Nanobody edits against a DUF2007 domain-containing protein from Cytophagia

Target sequence: MEDWKIIGQSRTGIDLEVQKGLLEEIHQIPAVVVNKKFSAYDLGSWELYVHKDDFERADLILNKQ

Starting nanobody, numbered sequentially along the chain: QVQLVESGGGLVQAGGSLRLSCTASGRTFGISFMAWFRQAPGKEREFLATVDLDVDGTYYMDSVKGRFTISRDKGKNTVYLQMDSLKPEDTAVYYCTAYQKGYGGEFYWGQGTQVTVSS

In silico complex, binder last:
């Protein structure tokens, strides 16, 4: 998506689904989890995206003190 | 560096209730939310509920909304999962997790506690 920024990456999707739920339901920030793995070999990663307008707020919630 | 210990699992009849607890210890600074998952035999691990420790907000998956309640003790590194109206389908190992802020973030997992719901 053109206006969406990656805010998280994980080798598993389960951690990102928790972060998506936290952002969307607790903080009202829309978020998208994208699976970029190839199913046969666990190659690539899962990615979490937020809209650019929400990035700084989401980053404070997830990554910054 | 963070250890999580679940307790409160056991055998209960359908329609009954259980309360799980999870205590975090070790280097707990920066833990920003905690969550509960479960894994039934032969199935993938399933997210259930989370609590944001900074704002006390909660979020539940539809499968448990209305039946399960996540809560925490302020001043303690302990979260709870109150499970009401239990069904045989809730039989699983229940896992506690904690998310610690930082580059890439770190999820810590407990060893799990068995919940068995008999019909």
């Amino acid at each position: 998506m053109e206006d969406w920024k990656i805010i998280g990456q994980s080798r598993t999707g389960i951690d990102l689904e928790v972060q998506k739920g936290l952002l969307e339901e607790i903080h009202q920030i829309p978020a998208v989890v994208v699976n970029k793995k190839f199913s046969a070999y666990d190659l690539g990663s899962w990615e979490l995206y937020v809209h650019k307008d929400d990035f700084e707020r989401a980053d404070l919630i997830l990554n910054k003190q | 560096q963070v250890q999580l210990v679940e307790s409160g699992g056991g055998l209960v009849q359908a329609g009954g209730s259980l309360r799980l607890s999870c205590t975090a210890s070790g280097r707990t600074f920066g833990i920003s939310f905690m969550a509960w998952f479960r894994q039934a035999p032969g199935k993938e691990r399933e997210f259930l509920a989370t609590v944001d420790l900074d704002v006390d907000g909660t979020y539940y998956m539809d499968s448990v909304k209305g039946r399960f309640t996540i809560s925490r003790d302020k001043g303690k590194n302990t979260v709870y999962l109150q499970m009401d109206s239990l069904k045989p389908e809730d039989t699983a190992v229940y896992y506690c997790t904690a998310y610690q802020k930082g580059y890439g973030g770190e999820f810590y997992w407990g060893q799990g506690t068995q919940v068995t719901v008999s019909s």

All structures and binding outcomes here are computational predictions, and none has been measured.

Candidate 1, G57Y in the nanobody's CDR2, is predicted to bind worse than the starting design. Neither molecule settles into a reliable position on the target, so no contact can explain the drop. Tyrosine adds a large ring where there was no side chain and restricts the backbone, and either might matter. The starting design remains the incumbent.

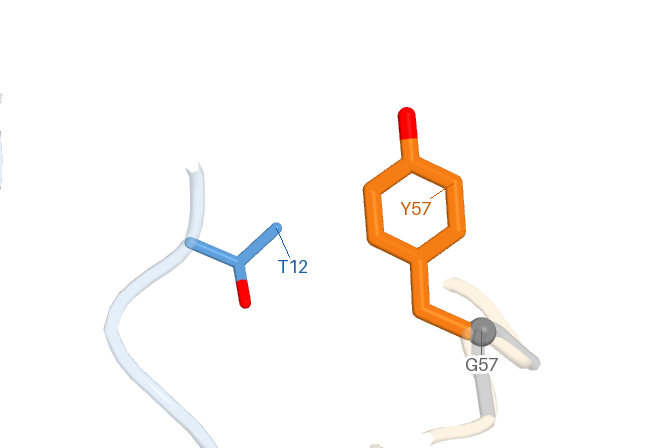
G57Y near target T12, with the old binder laid onto the new pose, the old side chain in gray, the new one in orange and target residues in blue. Throughout, dashed lines are the polar contacts of just the one model drawn; the discussion ignores those that don't recur across predictions.

Candidate 2, Y103F in CDR3, is expected to leave affinity about unchanged. The edit keeps the aromatic ring and removes only its hydroxyl. The binding mode is uncertain with either residue, and the edit is not kept.

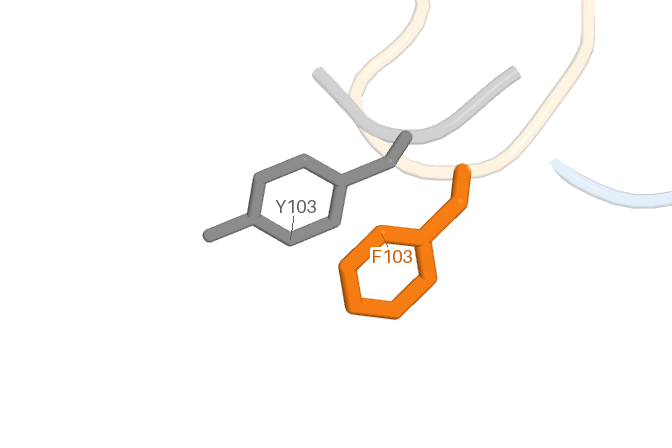
Y103F, with no target residue close enough to be drawn.

Candidate 3 makes the neighboring CDR3 edit G102Q and is predicted to bind worse. There are no dependable contacts to compare. The loop may need the flexibility or small size of glycine, though that is only an inference.

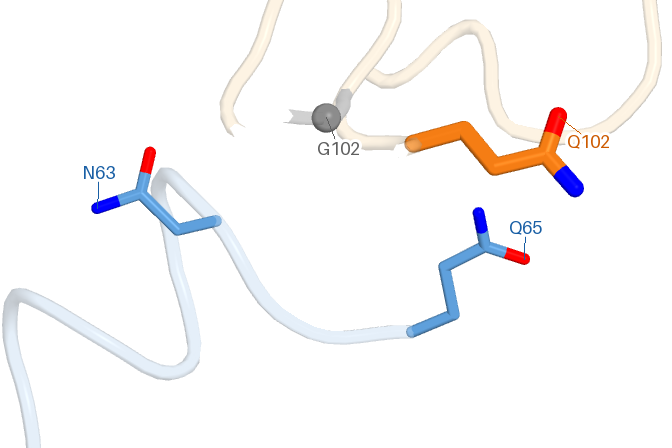
G102Q with target N63 and Q65.

In candidate 4, F33K is expected to reduce affinity. A hydrophobic ring in CDR1 becomes a flexible, positively charged chain, which would be costly to bury. With the complex poorly defined before and after, the cause stays open.

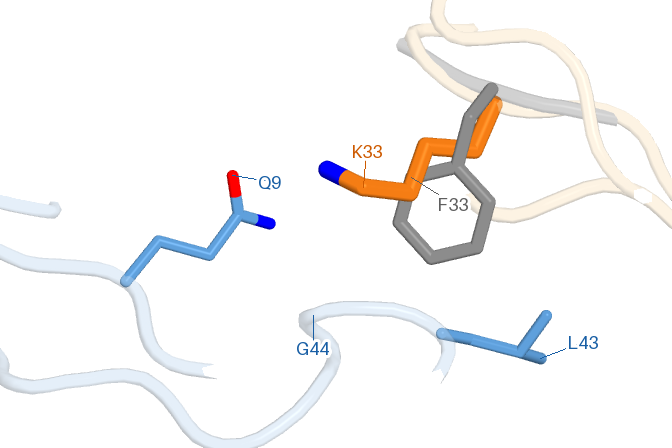
F33K with target Q9, L43 and G44, the old binder laid onto the new pose.

Candidate 5 carries D52F in CDR2 and is predicted to bind worse. Phenylalanine offers more nonpolar surface than aspartate but gives up its charge and its ability to accept hydrogen bonds. Neither version docks convincingly, so the models cannot say which difference counts.

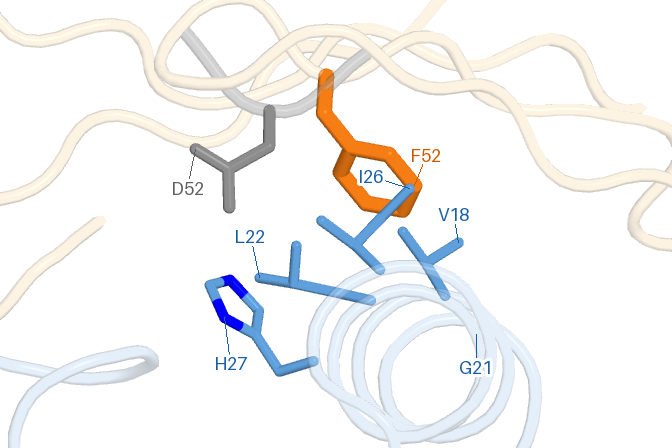
D52F with target V18, G21, L22, I26 and H27.

Candidate 6, G57S, is also expected to reduce affinity, again without a trustworthy placement on the target. Serine is small, so bulk alone is unlikely to explain why both it and tyrosine fall short. This part of CDR2 may rely on a backbone conformation that glycine adopts most easily.

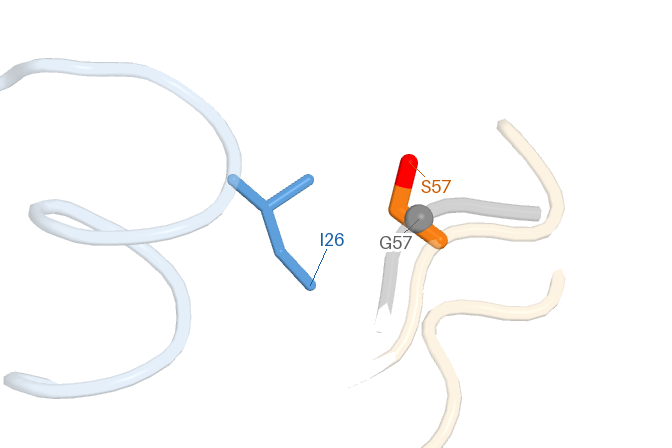
G57S with target I26.

With F33L, candidate 7 is predicted to bind worse. No reliable contacts emerge, but leucine keeps the position hydrophobic and still trails phenylalanine, which suggests that the size or flat shape of the ring matters. The starting design is still the incumbent.

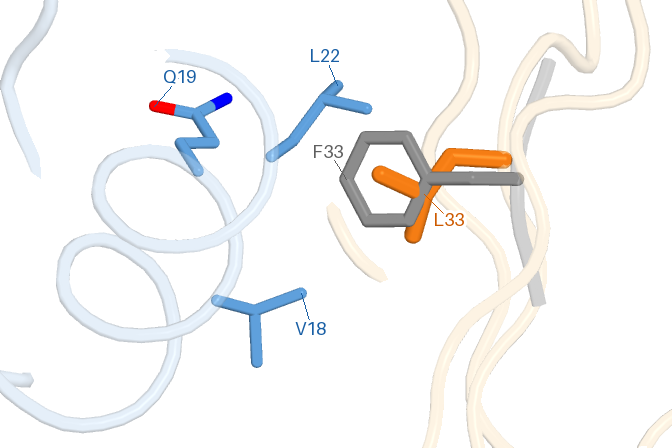
F33L with target V18, Q19 and L22.

Candidate 8, Y59W in CDR2, is predicted to bind better. Where the starting design had no settled position, this one docks with W59 lying against G21, E25 and I26 on a target helix. Having no side chain, G21 leaves a shallow opening that a broad indole ring can cover, while I26 and the carbon stem of E25 offer nonpolar surface alongside. That fit plausibly anchors the complex. Y59W is carried forward in the new incumbent.

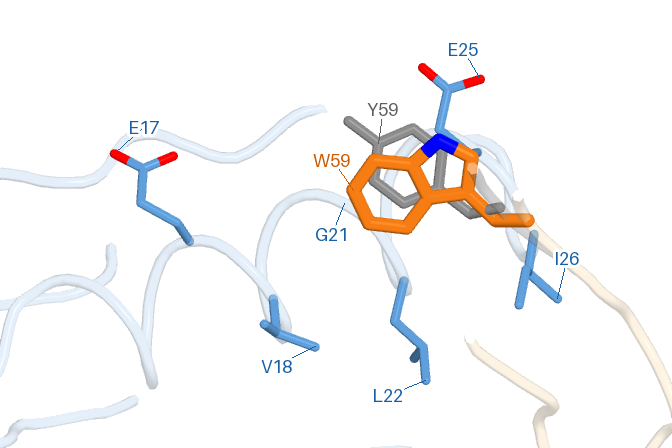
Y59W with target E17, V18, G21, L22, E25 and I26.

Candidate 9 adds Y99S in CDR3 and is expected to reduce affinity. In the incumbent, Y99 rests against target Q19 and L62 and forms a hydrogen bond with the L62 backbone. With serine, the binding mode becomes uncertain again. Serine retains a hydroxyl but probably cannot reach the same partner, and it has no ring to supply the packing.

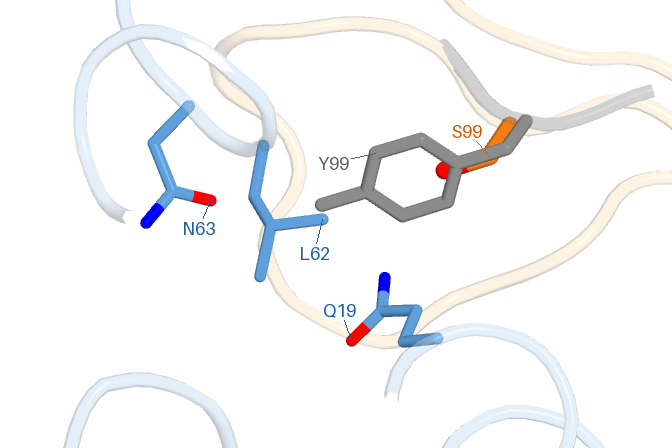
Y99S with target Q19, L62 and N63.

Candidate 10, G57I, is predicted to bind much worse. The incumbent's G57 only grazes target I26, and placing a hydrophobic side chain there leaves the complex without a reliable arrangement. Tyrosine, serine and isoleucine all fall short of glycine despite their different chemistries. A backbone or space constraint would fit all three, and isoleucine's branching next to the main chain could make it especially awkward.

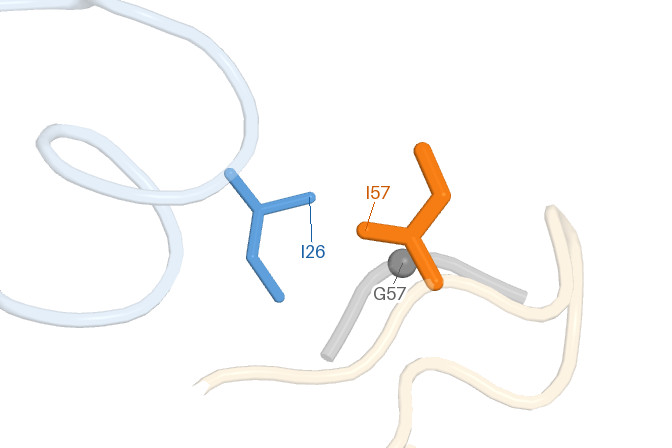
G57I with target I26.

For candidate 11, V55A in CDR2 is expected to reduce affinity. V55 sits against target H27, whereas the alanine variant has no dependable placement. The methyl groups that valine presents to the histidine ring appear to be useful, although they may also help shape the loop.

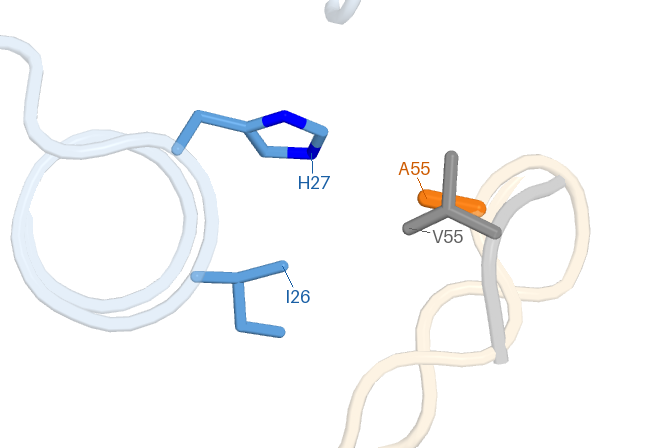
V55A with target I26 and H27.

Candidate 12, F107I in CDR3, is predicted to bind worse. The incumbent's F107 spreads across D15, V18 and Q19 on the target helix, and with isoleucine the docking is no longer well defined. A compact, branched side chain probably covers this stretch less well than a flat ring, even though both are hydrophobic.

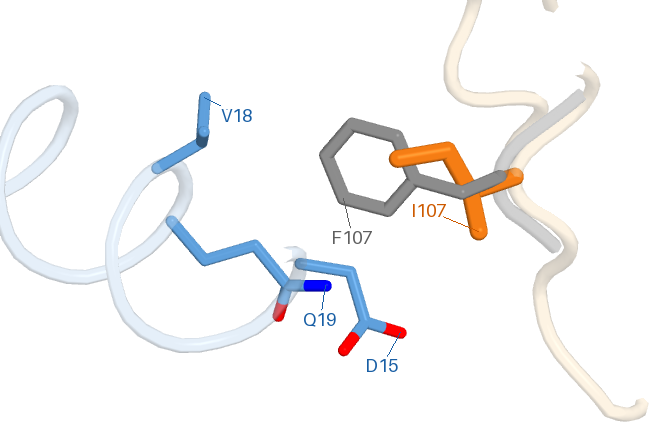
F107I with target D15, V18 and Q19.

Candidate 13, F33W, is predicted to bind about as well as the incumbent. Tryptophan contacts the same target residues as phenylalanine, V18, Q19 and L22, but its neighbors adjust. The nanobody's Y99 gains a hydrogen bond to target Q19 and loses its packing against L62, while F107 comes away from target V18 and Q19. The site seems to accept a larger aromatic ring, with gains and losses roughly cancelling. F33 stays.

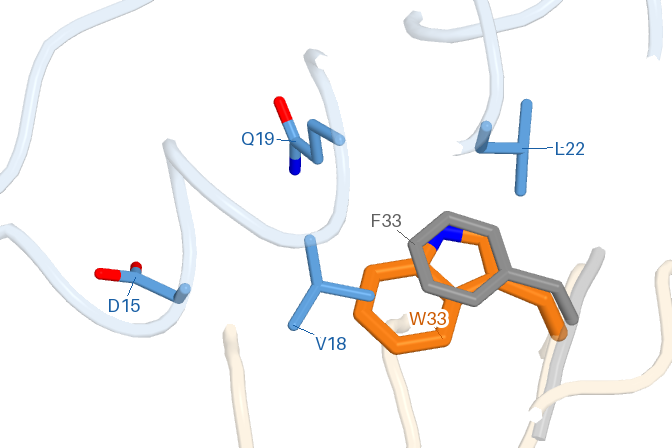
F33W with target D15, V18, Q19 and L22.

In candidate 14, F33E is expected to reduce affinity sharply. The ring's packing against target V18, Q19 and L22 gives way to an uncertain binding mode. Glutamate would bring a negative charge onto a largely nonpolar patch of an acidic helix. Taken with the lysine, leucine and tryptophan results, this suggests that position 33 needs a large aromatic face.

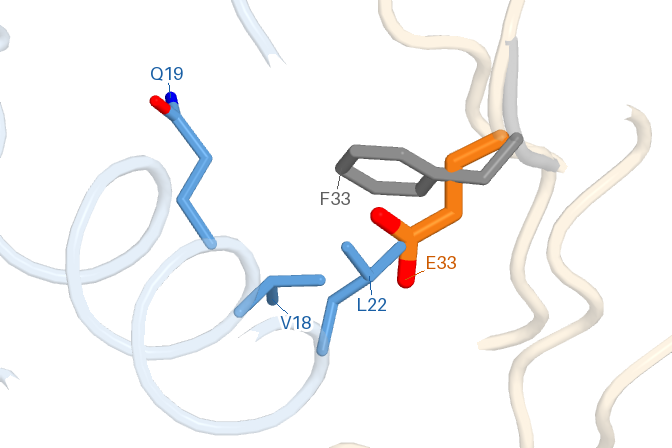
F33E with target V18, Q19 and L22, the variant laid onto the earlier design's pose.

Candidate 15 repeats Y103F, now alongside W59, and is predicted to bind better. Y103 only brushes target N63 and K64, while F103 packs against I7 on a target strand. Without the hydroxyl, the ring can presumably settle onto nonpolar surface with no polar group to strip of water. The nanobody's F107 loses its contact with target Q19, but the balance is favorable. The same edit made no clear difference in candidate 2, so its benefit may depend on W59 first holding the nanobody in place. The incumbent now carries Y59W/Y103F.

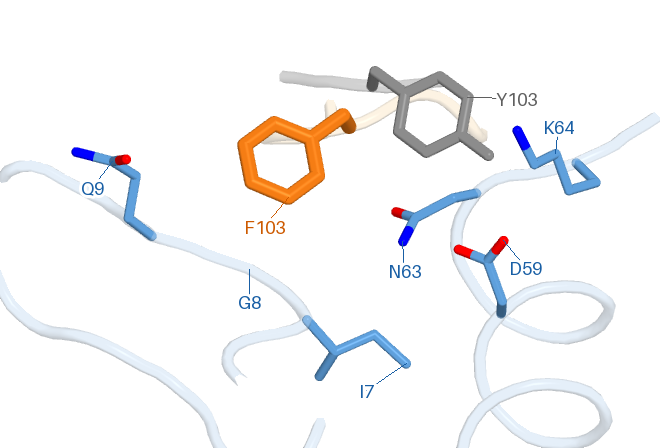
Y103F with target I7, G8, Q9, D59, N63 and K64.

Candidate 16, T58P in CDR2, is predicted to bind much worse. T58 makes only a glancing contact with target I26, too little to explain the drop, yet the proline variant has no reliable placement. Proline restricts the backbone and removes an amide hydrogen, so it may distort the segment between the nanobody's G57 and W59.

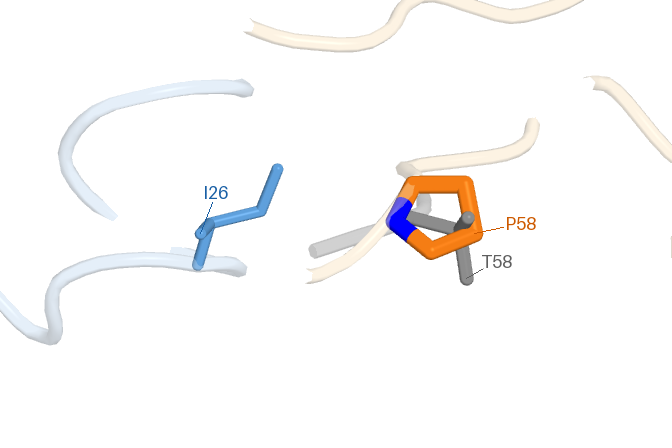
T58P with target I26.

Candidate 17, S32G in CDR1, is expected to enhance affinity greatly. S32 lightly touches target I61, and glycine makes no persistent contact of its own. Elsewhere, the nanobody's F103 gains packing against target I6, D52 loses packing against target L22, and G102 loses a backbone hydrogen bond to target N63. These shifts do not readily account for so large a gain. Removing the side chain may relieve crowding or free CDR1 so that the surrounding residues seat better. S32G is kept.

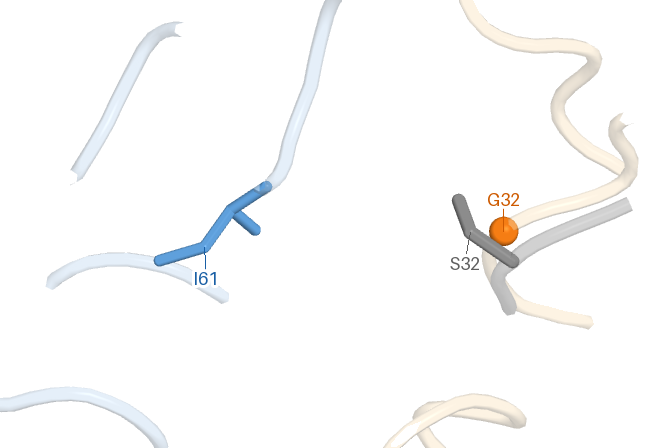
S32G with target I61.

The best design overall is candidate 17, S32G/Y59W/Y103F. It is predicted to bind far better than the starting nanobody, although its modelled interface is only moderately certain.

Final sequence: QVQLVESGGGLVQAGGSLRLSCTASGRTFGIGFMAWFRQAPGKEREFLATVDLDVDGTWYMDSVKGRFTISRDKGKNTVYLQMDSLKPEDTAVYYCTAYQKGFGGEFYWGQGTQVTVSS

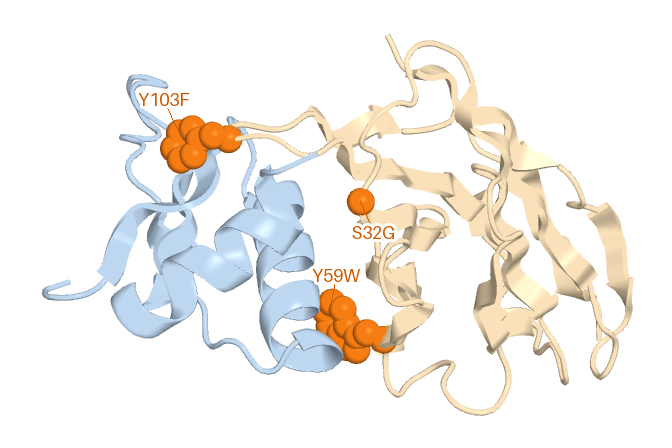
The whole final complex, with the target in pale blue, the nanobody in pale orange and the side chains that differ from the start as orange spheres.

For this target, the predictions favor broad aromatic coverage of the helix running from I14 to H27. Nanobody position 33 needs a large ring over target V18, Q19 and L22, with phenylalanine and tryptophan about equal. Position 59 favors tryptophan over tyrosine against target G21, E25 and I26, and position 107 favors phenylalanine over isoleucine against target D15 and V18. Framework residues F37, F47 and W109 extend the cover over target I14 and V18, though none was varied. At the helix's far end, the nanobody's V55 packs against target H27, and D52 forms a hydrogen bond to H27 while resting on I26.

The predictions also favor a CDR3 that combines packing with hydrogen bonds to the target's C-terminal backbone. Y99 supplies both at target L62, and G102 pairs with the L62 backbone. F103, better here without a hydroxyl, lies along the target strand from I6 to Q9 and hydrogen bonds to N63 through its main chain. Two untested nanobody residues complete this side: K101 runs along target L62 to Q65, with hydrogen bonds to K64 and Q65, and F29 packs against Q65.

Glycine is favored at nanobody positions 32, 57 and 102, probably for room or backbone freedom, although 102 was tested only before a clear binding mode emerged. The edits the predictions advise against are a charge or a smaller aliphatic side chain at 33, shortening V55 or Y99, a branched chain in place of F107, phenylalanine in place of D52, a side chain at 57 and proline at 58.